Side-chain swaps in a minibinder for an ArsR family regulator

The target is an ArsR family transcriptional regulator from an unclassified Thermoplasma.

Target sequence: MTEDQGIEDLANDPILSSGARIGILIALFGVGKSTFTDLLRSTGLAKSSLYMHLQVLEKHGLITVKTEFTRARPRAIVRITEAGMKEINHYFDIIKRYFEEKR

Starting binder: MSKKEFLKKLKESLMRYLEENDDDEEEMEEALVFLFMKNPEDLVSIVKEVFQEGDEEVRKKLIKMLEKFKGDPNPKIAERAKELLEILQ

In silico complex, binder last:
């Protein structure tokens, strides 16, 4: 979560150490929100795995999951927060810096 | 939307789903799963009302849906579905 983290710190990061959680944040980064069902399709994760990762992300304030009604039908909506946007941008910065140093 | 309005809409949606065999089963079930995880007392209240107000076919479908949730790999969901089935029976 600090801008000074390097690539070696990712393995111990409570969020960024998981490729699944990175993938979820990336999927949400561009669109801002998604249904749980669409996230299952886009991530290819097992349902139980997606539940677990969403719980971790929400506990850390990076997403919210709320039931919302669309055309009188309830849907589980996953939204990325401002903190979640910052977290995935931090990941991108770490990766970008690493490759720039390897040139 | 107020909590009272949300619960009213959810109850109506669940009743309609059970009465009409709605094709959008996956979305309804996933919404209920998250309610189990976050606000189980609200789900319990709605399930009891639907069971009381529904006819025999609605009651059978509600029991079947809860039996399906008992098989959920998430133990919190499975345990809450089991509790609801004991309350309704």

All structures and binding effects here are inferred by computation, not observed in experiments.

The binder's K38, in its second helix, forms a salt bridge with the target's E58 and lies against the target's V65, hydrogen bonding to its backbone. What does the swap K38M do?

Result: It is predicted to weaken binding, and the starting sequence remains the working design. The model cannot place the variant with confidence. Methionine has similar reach but no charged tip, which probably matters beside E58.

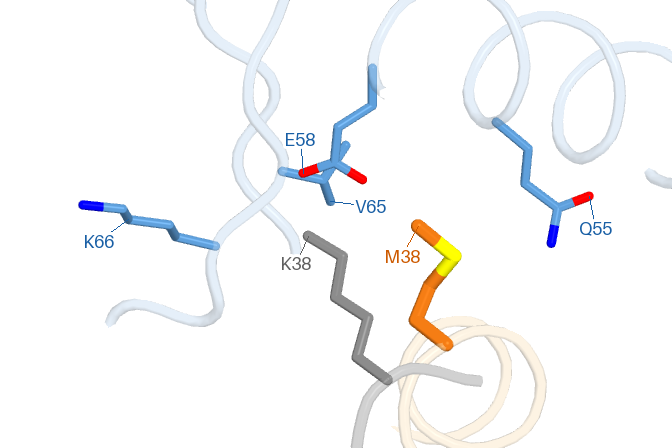
K38M near the target's Q55, E58, V65 and K66, with the old side chain gray, the new one orange and target residues blue. Each close-up shows one of several predicted models, with close polar atoms joined by dashes; the text counts only contacts that most of the models share.

On the same binder helix, A31 nestles against the target's P74 and R75. How does A31D fare?

Result: The swap is predicted to be harmful and is dropped. No reliable pose emerges. Despite the nearby arginine, the spot may be too tight for a larger group that needs water around it.

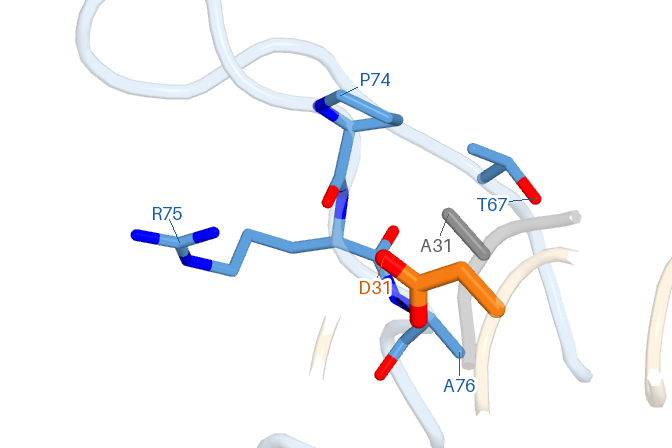
A31D with the target's T67, P74, R75 and A76.

In the binder's first helix, S13 hydrogen bonds to the backbone of the target's A72 and touches its P74. What follows from S13V?

Result: The variant is a poorer predicted binder, so serine stays. Its placement is uncertain, but valine has no hydroxyl, and its branched bulk may crowd the target.

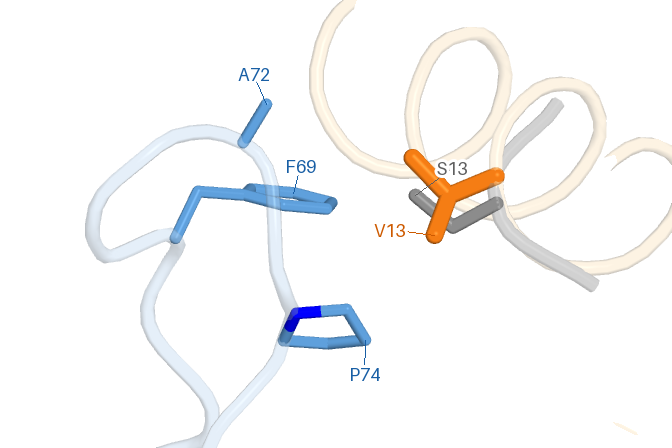
S13V beside the target's F69, A72 and P74.

The binder's loop residue N74 only grazes the target's Q55. Does N74L make a difference?

Result: Predicted binding is about the same, and the swap is not kept. Leucine reaches the target's Y51, while the binder's L10 loses touch with the target's P74. An added contact at this edge seems to count for little.

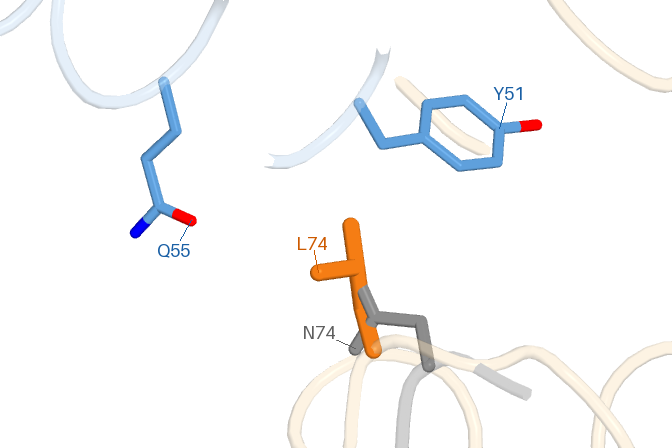
N74L with the target's Y51 and Q55.

F6, in the binder's first helix, rests on the target's strand residues T67 and F69. What happens with F6Q?

Result: By the model, this variant is less likely to bind, and it is set aside. There is no dependable pose to inspect. A flexible, polar glutamine is presumably a poor substitute for a ring covering F69.

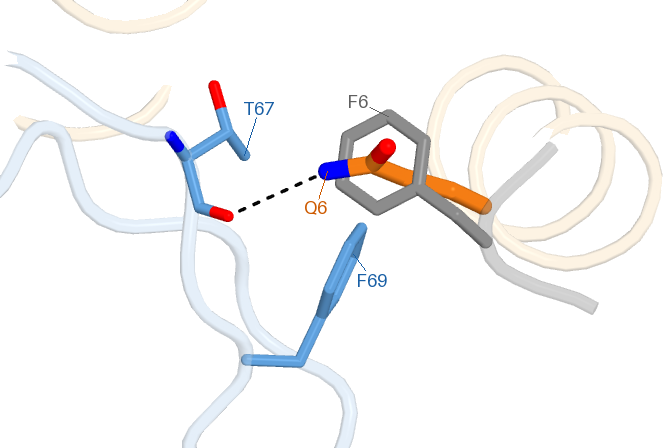
F6Q next to the target's T67 and F69.

M28, in the binder's second helix, leans on the target's P74. What is the effect of M28Y?

Result: It is predicted to improve binding and enters the working design. Tyrosine also meets P74, and aromatic faces often stack well on proline. The binder's A31 gains a backbone hydrogen bond to the target's T67, while the binder's F6, L10 and S13 lose their contacts with T67, P74 and A72, respectively. The benefit may come partly from this reseating.

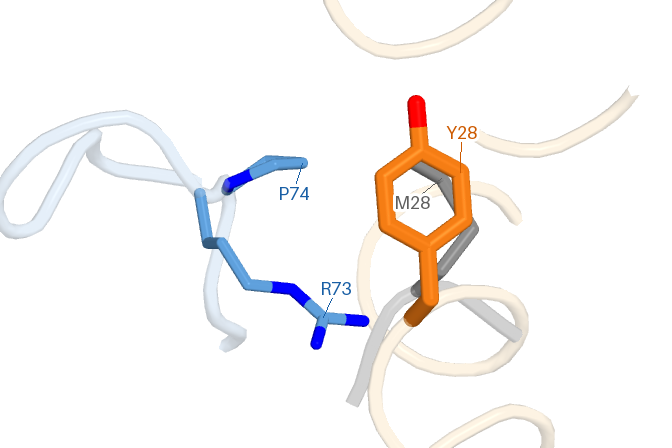
M28Y with the target's R73 and P74.

Further along that binder helix, V33 touches Y51, on a helix of the target. How does V33Y compare?

Result: This is a better predicted binder, so the working design now carries Y28 and Y33. The new ring lies against Y51, probably covering more of it than valine can, and the binder's F6 regains the target's T67.

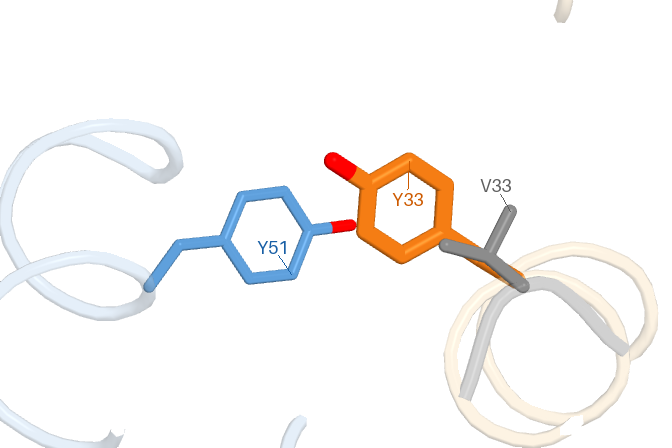
V33Y beside the target's Y51.

With the binder's Y33 now against the target's Y51, what does Y33R bring?

Result: The swap is predicted to impair binding, and tyrosine stays. Arginine gives up Y51 and brings a positive charge close to the target's K47, where repulsion is likely. The binder's L35 and M37 pick up contacts, but its A31 loses the hydrogen bond to the target's T67.

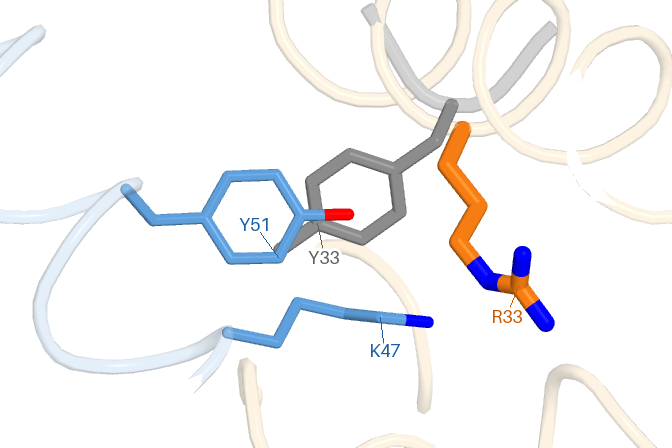
Y33R with the target's K47 and Y51.

The binder's K38 still pairs with the target's E58 and bonds to the backbone of its V65. What does this step, K38Q, do?

Result: It is predicted to be harmful and is not adopted. Glutamine preserves the bond to V65 but cannot form the salt bridge, suggesting that the backbone bond alone is not enough. The binder's E26 and E30 also lose their salt bridges to the target's K47.

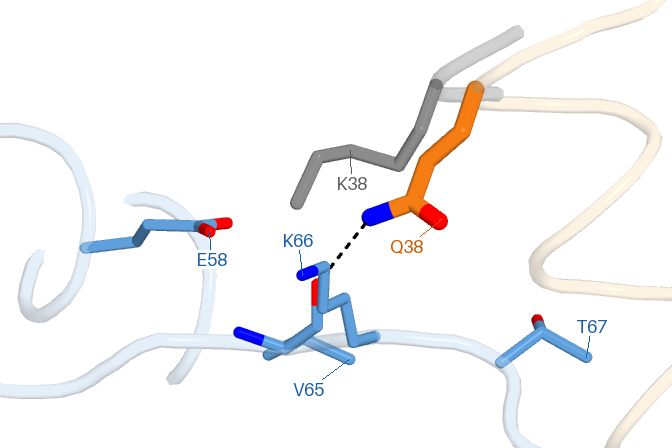
K38Q among the target's E58, V65, K66 and T67.

And K38Y, which puts a ring in place of that link to the target's E58 and V65?

Result: The model makes this variant less likely to bind, so lysine stays. Tyrosine touches the target's Y51, E58 and V65 and hydrogen bonds to E58, yet the salt bridge and the bond to the V65 backbone are gone. Broader contact apparently does not repay that loss.

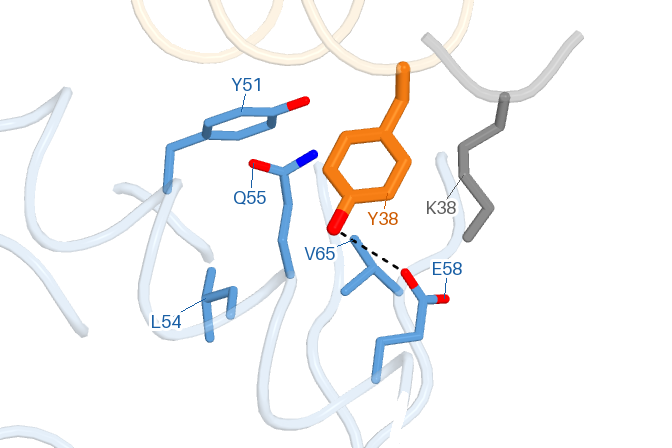
K38Y among the target's Y51, L54, Q55, E58 and V65.

D22, in a binder loop, forms a salt bridge with the target's R73. Does D22E change anything?

Result: The swap is predicted to be harmless but no real help, and it is not carried forward. Glutamate makes the same bridge, the flexible arginine probably accommodating the extra length.

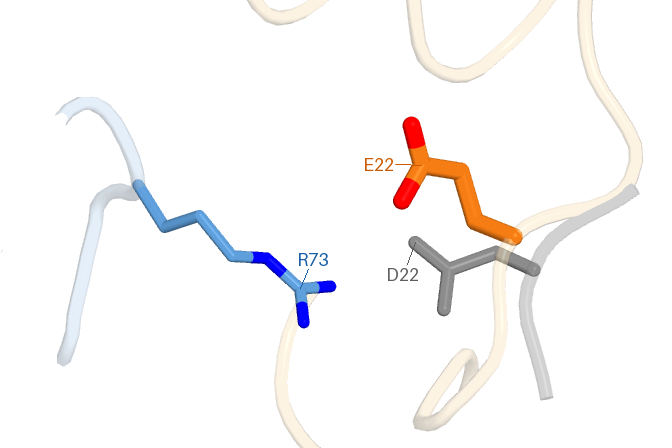
D22E with the target's R73.

What about K38L, at the binder lysine that holds the target's E58 and the backbone of V65?

Result: It is predicted to weaken binding greatly and is discarded. The model finds no convincing arrangement for the complex. Leucine offers neither charge nor a side-chain hydrogen bond, and its branching may add a poor fit.

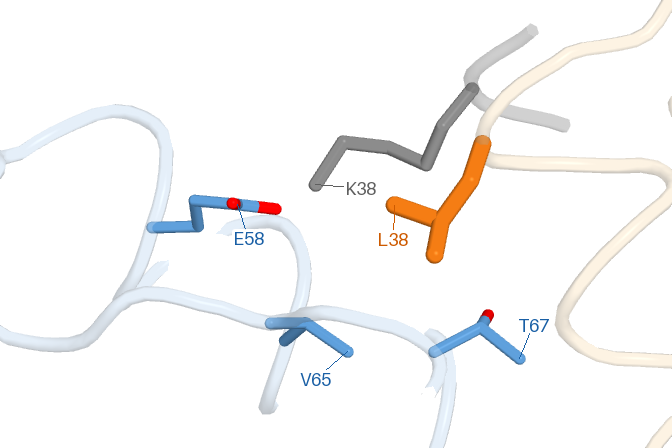
K38L near the target's E58, V65 and T67.

E27, in the binder's second helix, lies against the target's T37 and forms a salt bridge with its R75. How does E27D fare?

Result: The variant is a far poorer predicted binder, and glutamate stays. Aspartate hydrogen bonds to T37 but no longer pairs with R75, and the binder's links from E26 to the target's K47 and from A31 to its T67 also go. The charge is unchanged, so reach is the likely issue.

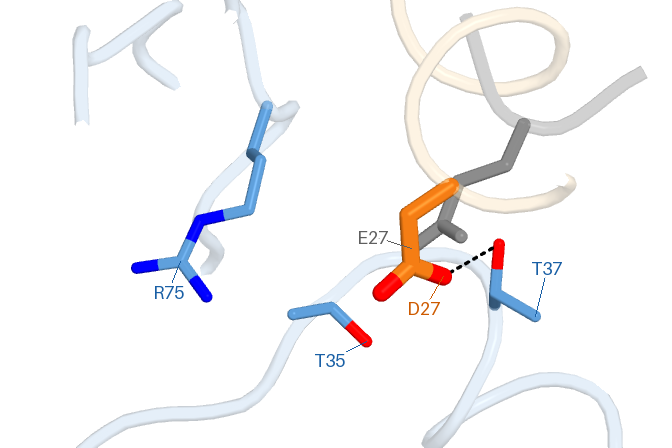
E27D with the target's T35, T37 and R75.

The binder's Y33 rests on the target's Y51. What comes of Y33H, with its smaller ring?

Result: The swap is predicted to impair binding and is left behind. Histidine touches Y51 and even hydrogen bonds to it, but the binder's S13 loses the target's F69 and A31 loses its bond to T67. Taken with valine and arginine, this suggests a preference for a broad, uncharged ring.

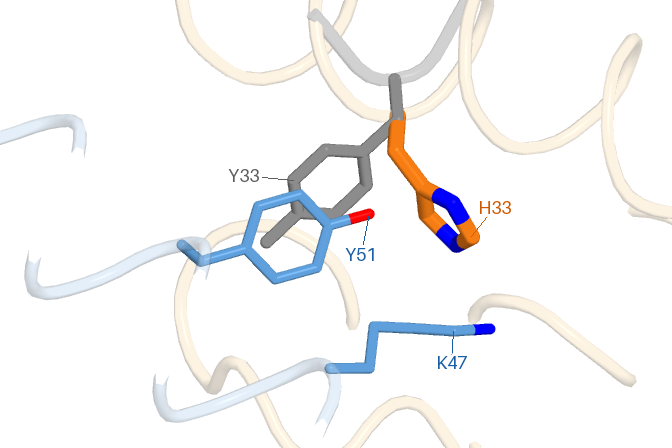
Y33H beside the target's K47 and Y51.

In the working design, the binder's S13 touches the target's F69. What does S13W do?

Result: It is predicted to be harmful, so serine remains. Tryptophan spreads over the target's F69, R73 and P74, but the binder's D22 loses its bridge to R73 and Y28 loses P74. As may be true of valine, the added bulk seems to get in the way.

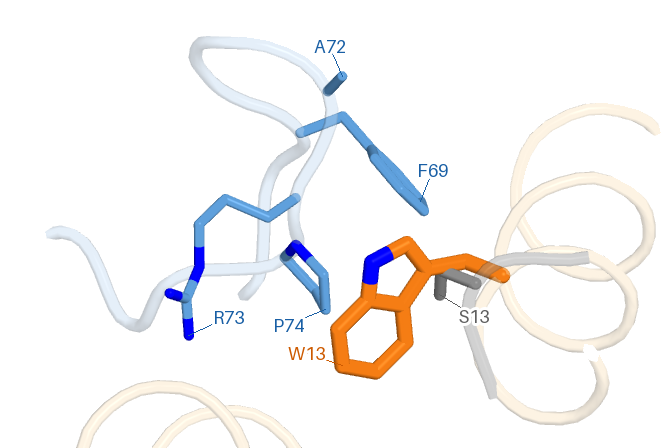
S13W among the target's F69, A72, R73 and P74.

E26, in the binder's second helix, pairs with the target's K47. What is the outcome of E26Y?

Result: This variant is less likely to bind, by the model, and is dropped. Tyrosine only brushes the target's L40 and K47, so a salt bridge is traded for a bulky ring that apparently finds little to rest on.

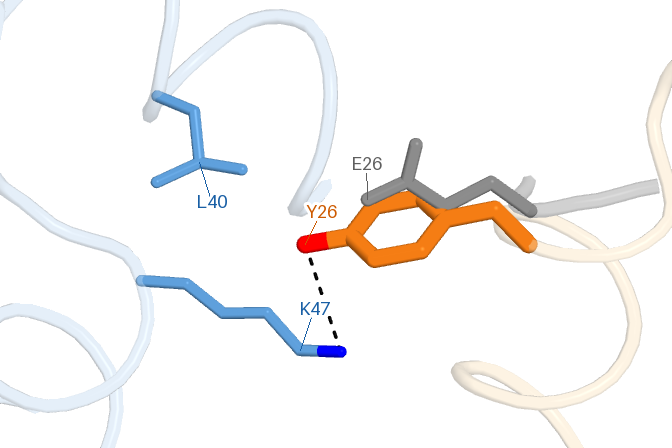
E26Y with the target's L40 and K47.

The binder's Y28 sits on the target's P74. How does Y28R compare?

Result: The swap is predicted to impair binding severely, and tyrosine stays. Arginine leaves P74 and lies against the target's R73, like charge beside like. The binder's S13 and R16 gain contacts at the target's A72, but the salt bridges to K47 and the bond to T67 vanish. Repulsion and the loss of the ring probably both contribute.

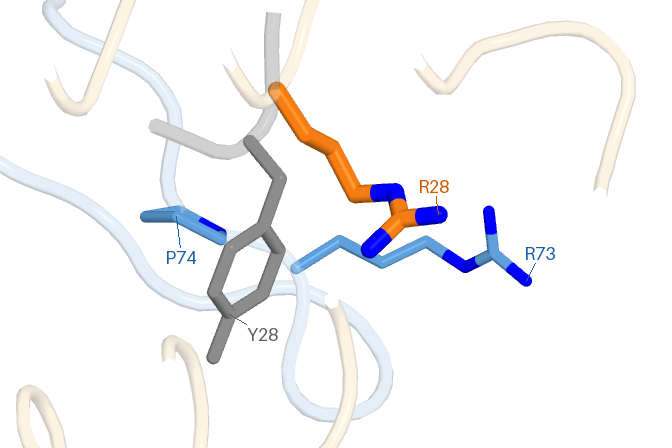
Y28R beside the target's R73 and P74.

F34, in the binder's second helix, fills a patch lined by the target's F36, Y51, V65 and A76. What happens with F34V?

Result: It is predicted to strengthen binding greatly and joins the working design. Valine keeps F36, Y51 and A76 while giving up V65. The binder's E30, Y33 and M37 gain contacts with the target's L40, K47 and Y51, respectively, and the binder's E26 and E30 now pair with the target's R41 instead of K47. Phenylalanine may have been propping the helix away from a snugger position.

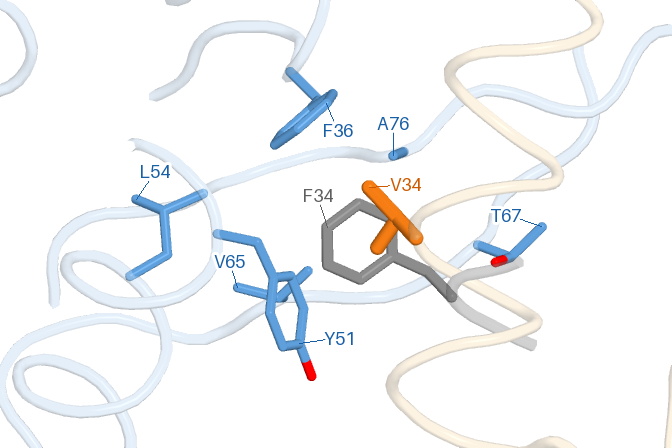
F34V among the target's F36, Y51, L54, V65, T67 and A76.

With the binder's E26 now bridging to the target's R41, what does E26Q do?

Result: Predicted binding is essentially unchanged, and the swap is not kept. Glutamine makes only glancing contact with R41, and the binder's L10 loses the target's F69. The bridge seems dispensable in this pose, so the earlier trouble with tyrosine may reflect its bulk or the different partner, K47.

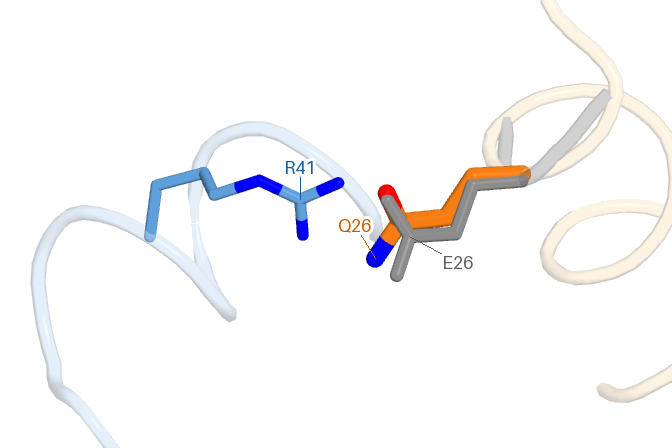
E26Q with the target's R41.

The best design overall carries M28Y, V33Y and F34V. It is a far better predicted binder than the start, with a confidently modelled interface.

Final binder: MSKKEFLKKLKESLMRYLEENDDDEEEYEEALYVLFMKNPEDLVSIVKEVFQEGDEEVRKKLIKMLEKFKGDPNPKIAERAKELLEILQ

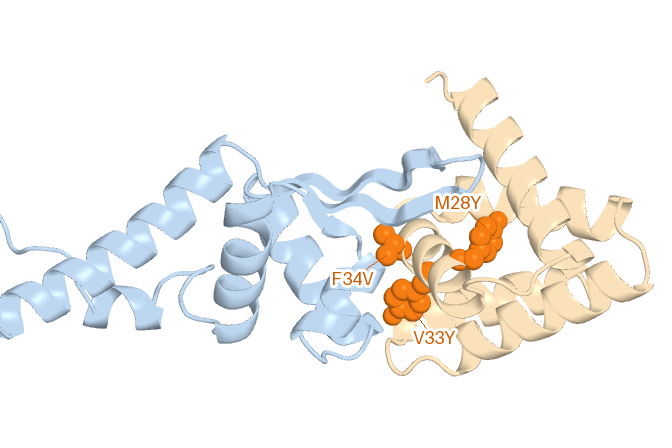
The whole final complex, with the target pale blue, the binder pale orange and the side chains that differ from the start as orange spheres.

What does this target want from a binder? The predictions favor an interface carried mainly by the binder's second helix, with charges that reach their partners. Lysine at binder position 38 serves the target's E58 and V65 backbone, and every neutral replacement tried does worse. Position 27 calls for glutamate, long enough to reach the target's R75. The binder's E30 meets the target's T37 and R41, though no step tests it. The edges are more forgiving, accepting either acid at binder position 22 and glutamate or glutamine at 26.

Between the charges, the predictions favor fit over size. They prefer valine to phenylalanine at binder position 34, against the target's F36, Y51 and A76, and small residues at 31 and 13. Rings suit binder position 6, on the target's T67 and F69, and position 28, on its P74. Tyrosine is also favored at 33, where it first meets the target's Y51 and finally lies along K47. The things to avoid are positive charge beside the target's K47 or R73, an acid at binder position 31, and bulk that gains contacts by displacing its neighbors.